# Mutations in an antibody Fv modelled against a lipoyl-binding domain-containing protein

The target was a lipoyl-binding domain-containing protein from Alphaproteobacteria.

Target sequence: MTPIVVPEGLWEDGEDAVLSSWLYGEGDAVAEGSVVAEVMVGKTSYEMTAPAAGSLRIAVSEEAEVAGGTVIGHIA

Starting Fv, numbered sequentially along each chain: VH: EVQLVESGGGLVQPGGSLRLSCAASGFTLSDYDMDWVRQAPGKGLEWVADVVRGGGLEIYNQRFKGRFTLSVDRSKNTLYLQMNSLRAEDTAVYYCARSDYSEPGLIYWGQGTLVTVSS VL: DIQMTQSPSSLSASVGDRVTITCKASQDILDFLAWYQQKPGKAPKLLIYSATSLETGVPSRFSGSGSGTDFTLTISSLQPEDFATYYCQQLLTIPFTFGQGTKVEIK

All structures and effects on binding were computed predictions, not measurements.

## The interface rim and CDR-H2

In trial 1, heavy Y101N with light L30Y was predicted to leave engagement with the target about the same, so the starting design remained the current lead. Heavy Y101 had grazed target A76, and asparagine grazed M1 and A76. Light L30 had brushed target I58 and A59, whereas tyrosine found no lasting partner. Gains and losses elsewhere may have balanced.

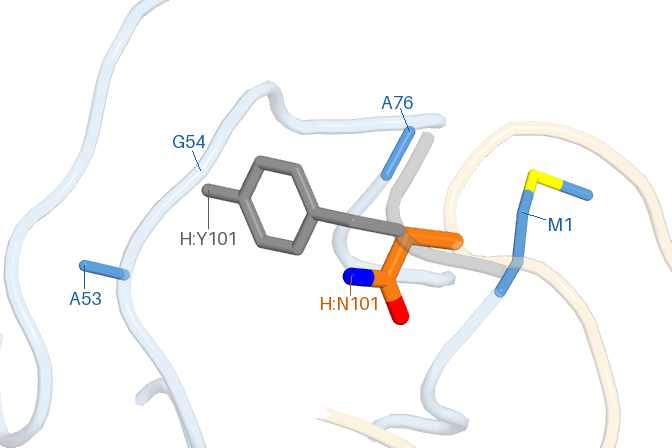
Heavy Y101N near target M1, A53, G54 and A76, with the old side chain gray, the new one orange and target residues blue. Each close-up shows one of several predicted models, with close polar atoms joined by dashes; a bond that most other predictions lack is treated as absent in the text.

In trial 2, the predicted affinity of heavy V52I/R53Y with light L91G/L92Y was far below that of the current lead. Heavy V52 had rested on target P3, while heavy R53 lay against target A52 and hydrogen-bonded to T2 and the A53 backbone. Both light leucines had formed backbone hydrogen bonds to target H74. The variant could not be placed reliably, leaving the responsible mutation unknown.

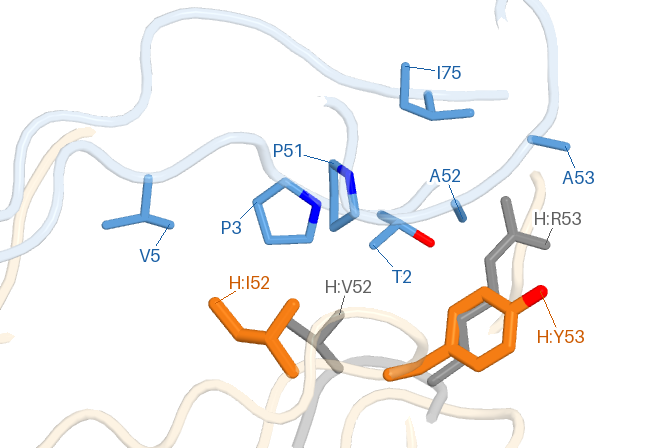
Heavy R53Y and V52I near target T2, P3, A52 and A53.

Once heavy V52D/R53H/D100L/P104M was introduced in trial 3, the modelled interaction weakened sharply, and no dependable binding mode emerged. Aspartate put a charge where valine had met the nonpolar target P3, and histidine probably lacked arginine's reach. Heavy P104 had lain against target M1, which heavy D100 only skimmed.

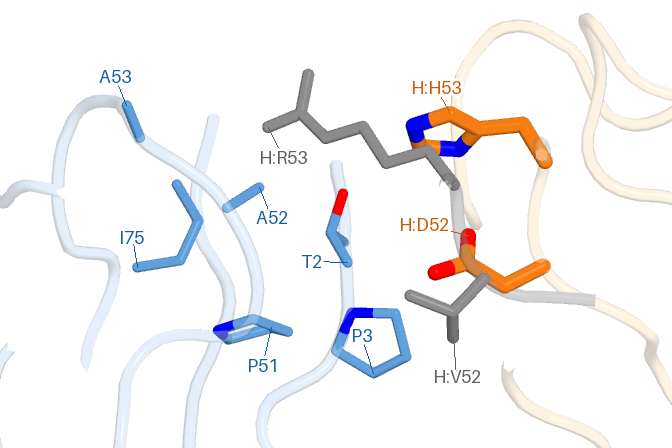
Heavy R53H and V52D near target T2, P3, P51 and A53.

## CDR-H3 and the target's N terminus

In trial 4, heavy P104I alone greatly lowered predicted affinity and left the binder's position uncertain. Isoleucine is hydrophobic enough to suit target M1, so the loss suggested that proline's compact ring or its restraint of the loop mattered.

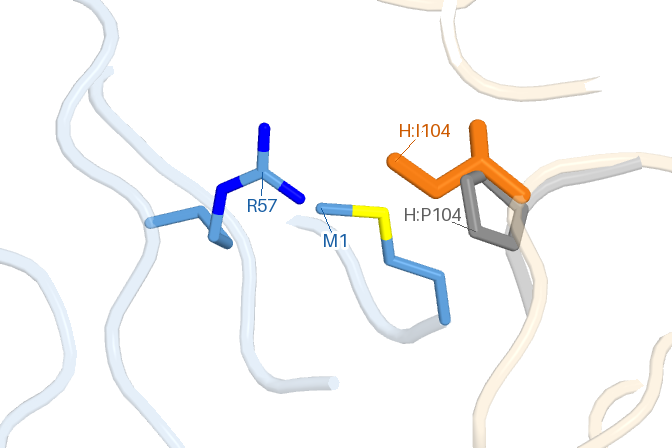
Heavy P104I near target M1 and R57.

In trial 5, the modelled grip of heavy S99R/Y101L was much tighter than before, and this variant became the current lead. Heavy position 99 remained at the fringe of target M1, but L101 formed a backbone-to-backbone hydrogen bond with M1, where tyrosine had only grazed target A76. Heavy I59 settled against target P3 as heavy V52 left it, and heavy R53 lost its bond to target A53. The loop may have fitted the N terminus better, although neither mutation could be credited alone.

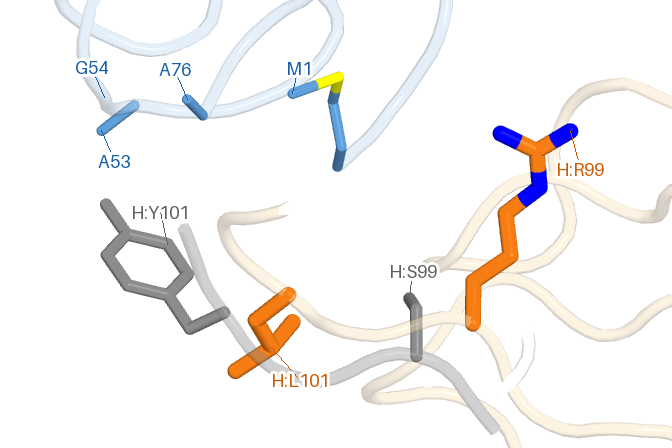
Heavy Y101L and S99R near target M1, A53, G54 and A76.

In trial 6, heavy I59S/S102N with light L30Y/L91I was expected to impair engagement severely, and the complex was not reliably modelled. Heavy I59 had covered target P3 and V5, a nonpolar patch that a small polar serine would probably leave exposed. Light L91 had made a backbone hydrogen bond to target H74, while the other two positions were peripheral.

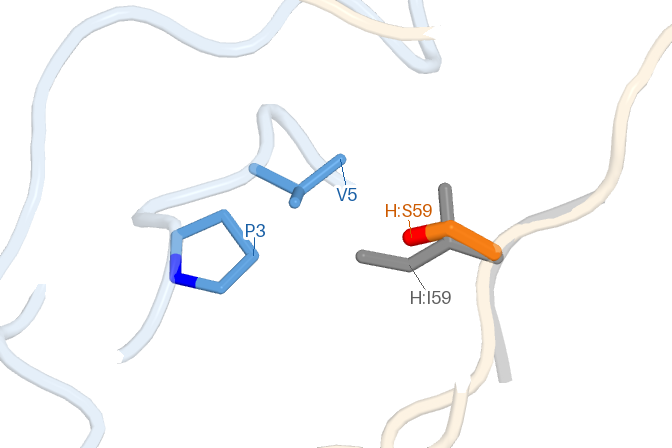
Heavy I59S near target P3 and V5, with the variant laid onto the earlier design's pose.

In trial 7, the computed affinity of heavy D33K/V52L/R53W/D100L fell far below that of the current lead, with no trustworthy placement. Heavy D33, V52 and R53 had all met target T2, with D33 and R53 hydrogen-bonding to it. Reversing one charge and replacing arginine with a bulky ring plausibly disrupted this polar site.

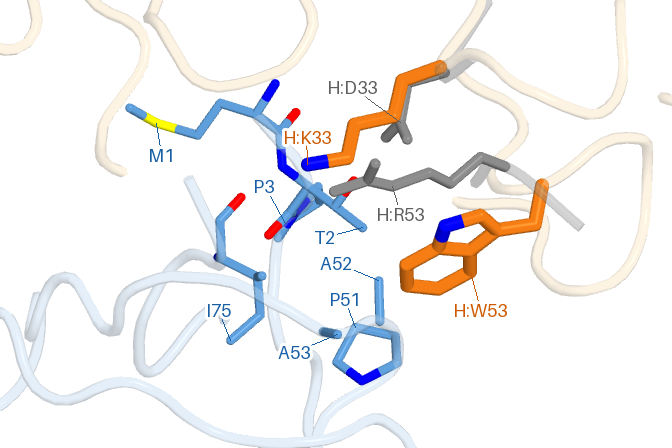
Heavy R53W and D33K near target M1, T2, P3 and A52, with the variant laid onto the earlier design's pose.

Once heavy D100L was introduced alone in trial 8, the predicted interaction strengthened, and the mutation was carried forward. Leucine kept the backbone hydrogen bond that aspartate had made with target M1. Elsewhere, heavy R53 regained the target A53 backbone and heavy E103 formed a salt bridge with target R57, while heavy L57 left target V5. The benefit therefore seemed indirect, perhaps arising from loop shape.

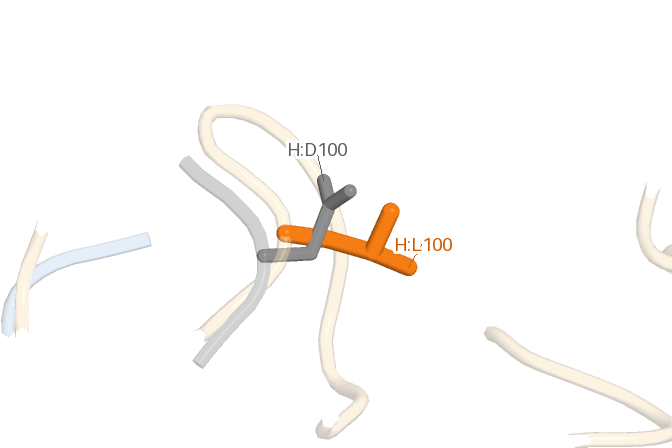
Heavy D100L, with no target residue close enough to be drawn.

## CDR-L3 and the surface around target V71

In trial 9, heavy L101S with light L30V/L91F/L92N greatly lowered modelled affinity. Heavy S101 kept the backbone bond to target M1, light V30 had no stable contact, and light F91 only skirted target V71 and H74. Light position 92 exchanged its contacts with target A59 and H74 for a backbone bond to V71. Neighboring residues gained packing, so the contacts did not readily explain so large a loss.

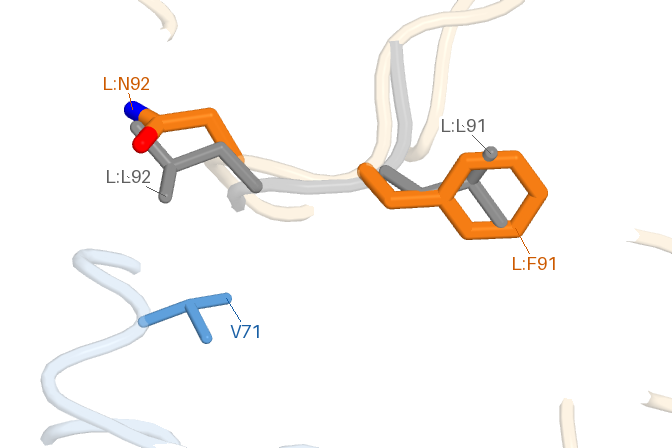
Light L92N and L91F near target V71, with the old binder laid onto the new pose.

In trial 10, the predicted grip of light T93K was much looser than before. Threonine had nestled against target V71, whereas lysine scarcely reached it, and the salt bridge from heavy E103 to target R57 disappeared. In this pose, a short branched side chain apparently suited the valine better than a long charged one.

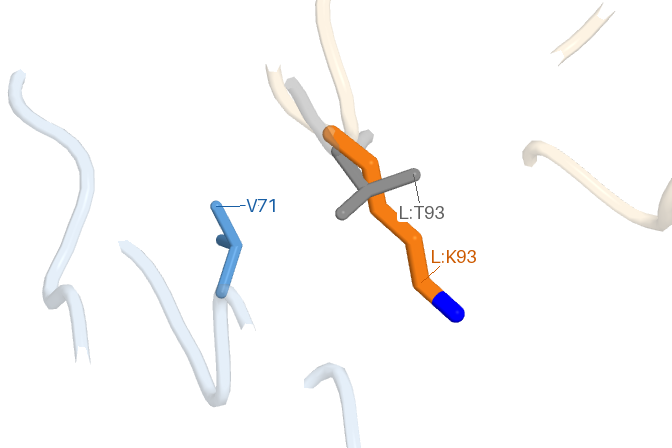
Light T93K near target V71.

In trial 11, heavy L57Q/L100D with light L92M/T93K was predicted to enhance engagement, and this variant became the current lead. The binder shifted on the target. Light M92 bonded backbone-to-backbone with target V71, replacing leucine's contacts with A59 and H74, and light K93 lay along target G69 and T70. Heavy Q57 stayed marginal, and the restored heavy D100 kept the backbone bond to target M1. Light F32 gained target A59 and V71 and heavy V52 gained P51, while heavy I59 left P3 and V5.

The shift may have given lysine a surface it lacked in trial 10. The V71 bond seemed insufficient by itself, since light N92 had also made it in trial 9.

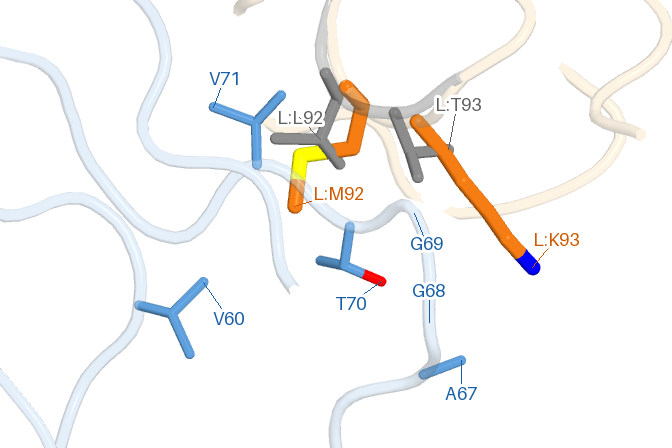
Light L92M and T93K near target G69, T70 and V71, with the old binder laid onto the new pose.

## Heavy R53 and the surrounding loops

In trial 12, heavy V52Q/R53E/E103V with light K93Y had far lower predicted affinity than the current lead, and its orientation was unresolved. Heavy V52 had fitted against target T2 and P51, and light K93 against G69 and T70, while heavy E103 was peripheral. Glutamate could not have replaced heavy R53 as a hydrogen-bond donor, which may have contributed.

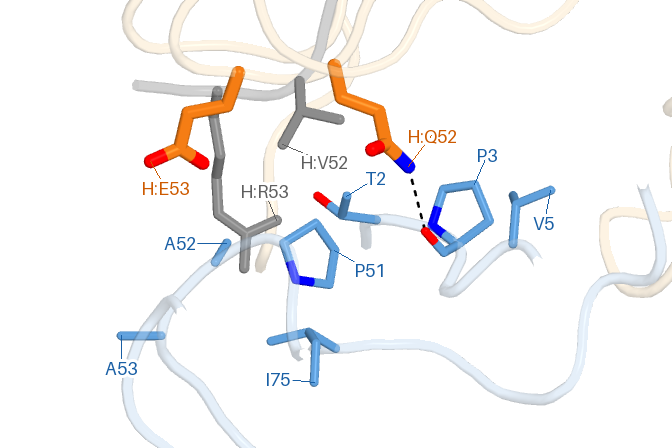
Heavy V52Q and R53E near target T2, P51, A52 and A53.

Once heavy R53E and light F32A were introduced in trial 13, the modelled interaction weakened greatly. Glutamate still touched target A52 but lost the hydrogen bonds to T2 and A53. Alanine gave up the aromatic ring's contacts with target A59, V71 and H74, and heavy L101 lost its bond to target M1. Either mutation could have driven the decline.

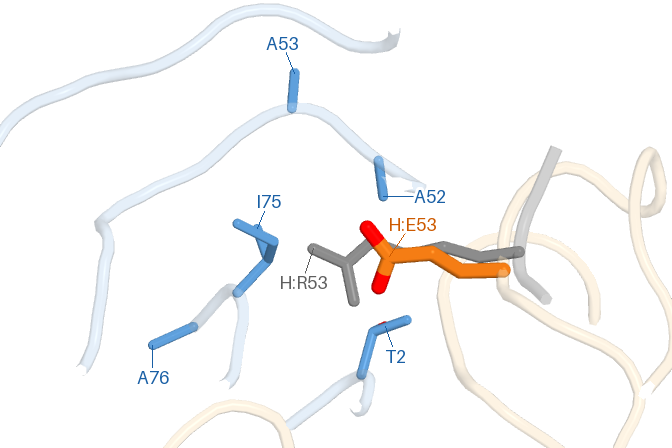
Heavy R53E near target T2, A52, A53 and I75.

In trial 14, heavy L101Y/E103L lowered predicted affinity. Tyrosine retained the backbone bond to target M1, showing that this bond did not require leucine, and heavy position 103 still only brushed M1. The unchanged contacts did not account for the loss.

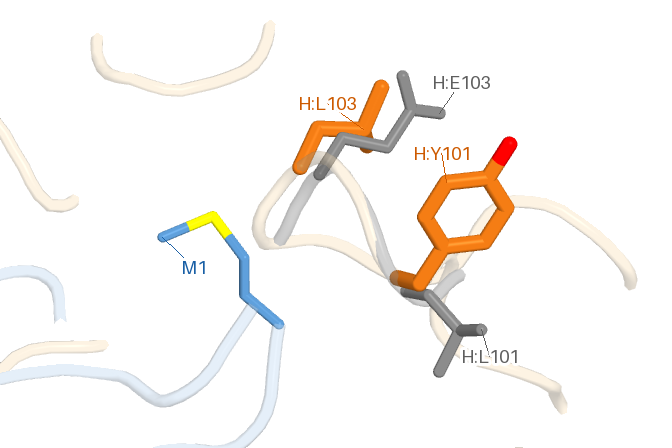
Heavy L101Y and E103L near target M1.

In trial 15, the computed grip of heavy R53K with light L91I was far looser, and no credible arrangement was found. Lysine kept the charge but lacked the branched guanidinium group that probably let arginine bridge target T2 and A53. Light L91 had only grazed target V71, although its replacement could have altered the loop.

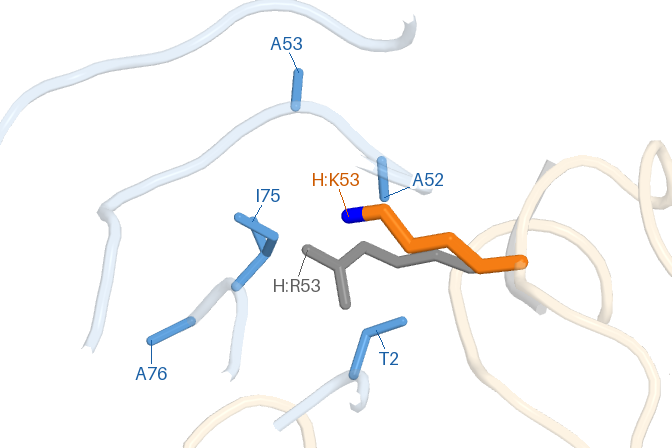
Heavy R53K near target T2, A52 and A53, with the variant laid onto the earlier design's pose.

In trial 16, heavy D33N/R53H/S102T with light L91M was expected to impair engagement severely, again without a reliable placement. Heavy S102 and light L91 had made only glancing contacts, whereas heavy D33 and R53 had both hydrogen-bonded to target T2. Even polar substitutes may have failed to reproduce that geometry.

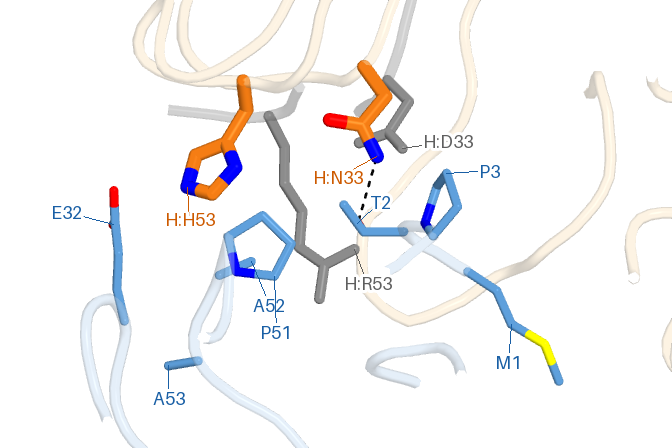
Heavy R53H and D33N near target T2, E32, A52 and A53.

## The resulting design

The best design came from trial 11 and carried heavy L57Q/S99R/Y101L with light L92M/T93K. Its interface was modelled with confidence, and its predicted binding far exceeded that of the starting design.

Final sequence: VH: EVQLVESGGGLVQPGGSLRLSCAASGFTLSDYDMDWVRQAPGKGLEWVADVVRGGGQEIYNQRFKGRFTLSVDRSKNTLYLQMNSLRAEDTAVYYCARRDLSEPGLIYWGQGTLVTVSS VL: DIQMTQSPSSLSASVGDRVTITCKASQDILDFLAWYQQKPGKAPKLLIYSATSLETGVPSRFSGSGSGTDFTLTISSLQPEDFATYYCQQLMKIPFTFGQGTKVEIK

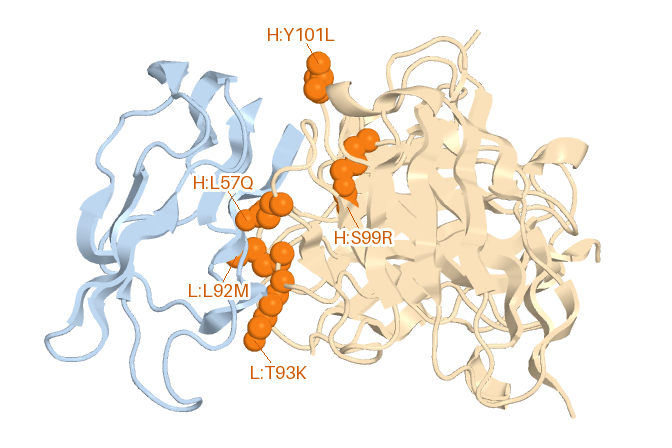
The whole final complex, with the target pale blue, the binder pale orange and side chains that differ from the start as orange spheres.

## What the target wants from a binder

At the target's N terminus, the predictions favored heavy D33 and R53 as hydrogen-bonding partners for T2, with the arginine also reaching the target A53 backbone and a compact heavy V52 alongside. Target M1 was held by the backbone of heavy positions 100 and 101 and by the ring of heavy P104. Heavy R99 and L101 were favored as a pair, while position 100 accepted aspartate or leucine.

On the adjoining surface, the predictions favored an aromatic light F32 over target A59, V71 and H74, and hydrophobic light I94 and F96 against target V5 and V71, respectively. Light M92 and I94 added backbone bonds to target V71 and G69.

The clearest mutations to avoid were heavy P104I and light T93K on its own, since that lysine was favored only with accompanying mutations and a shifted pose. Every variant replacing heavy D33, V52 or R53, or light F32 or L91, was also predicted to bind far more weakly, although none of those positions was changed in isolation.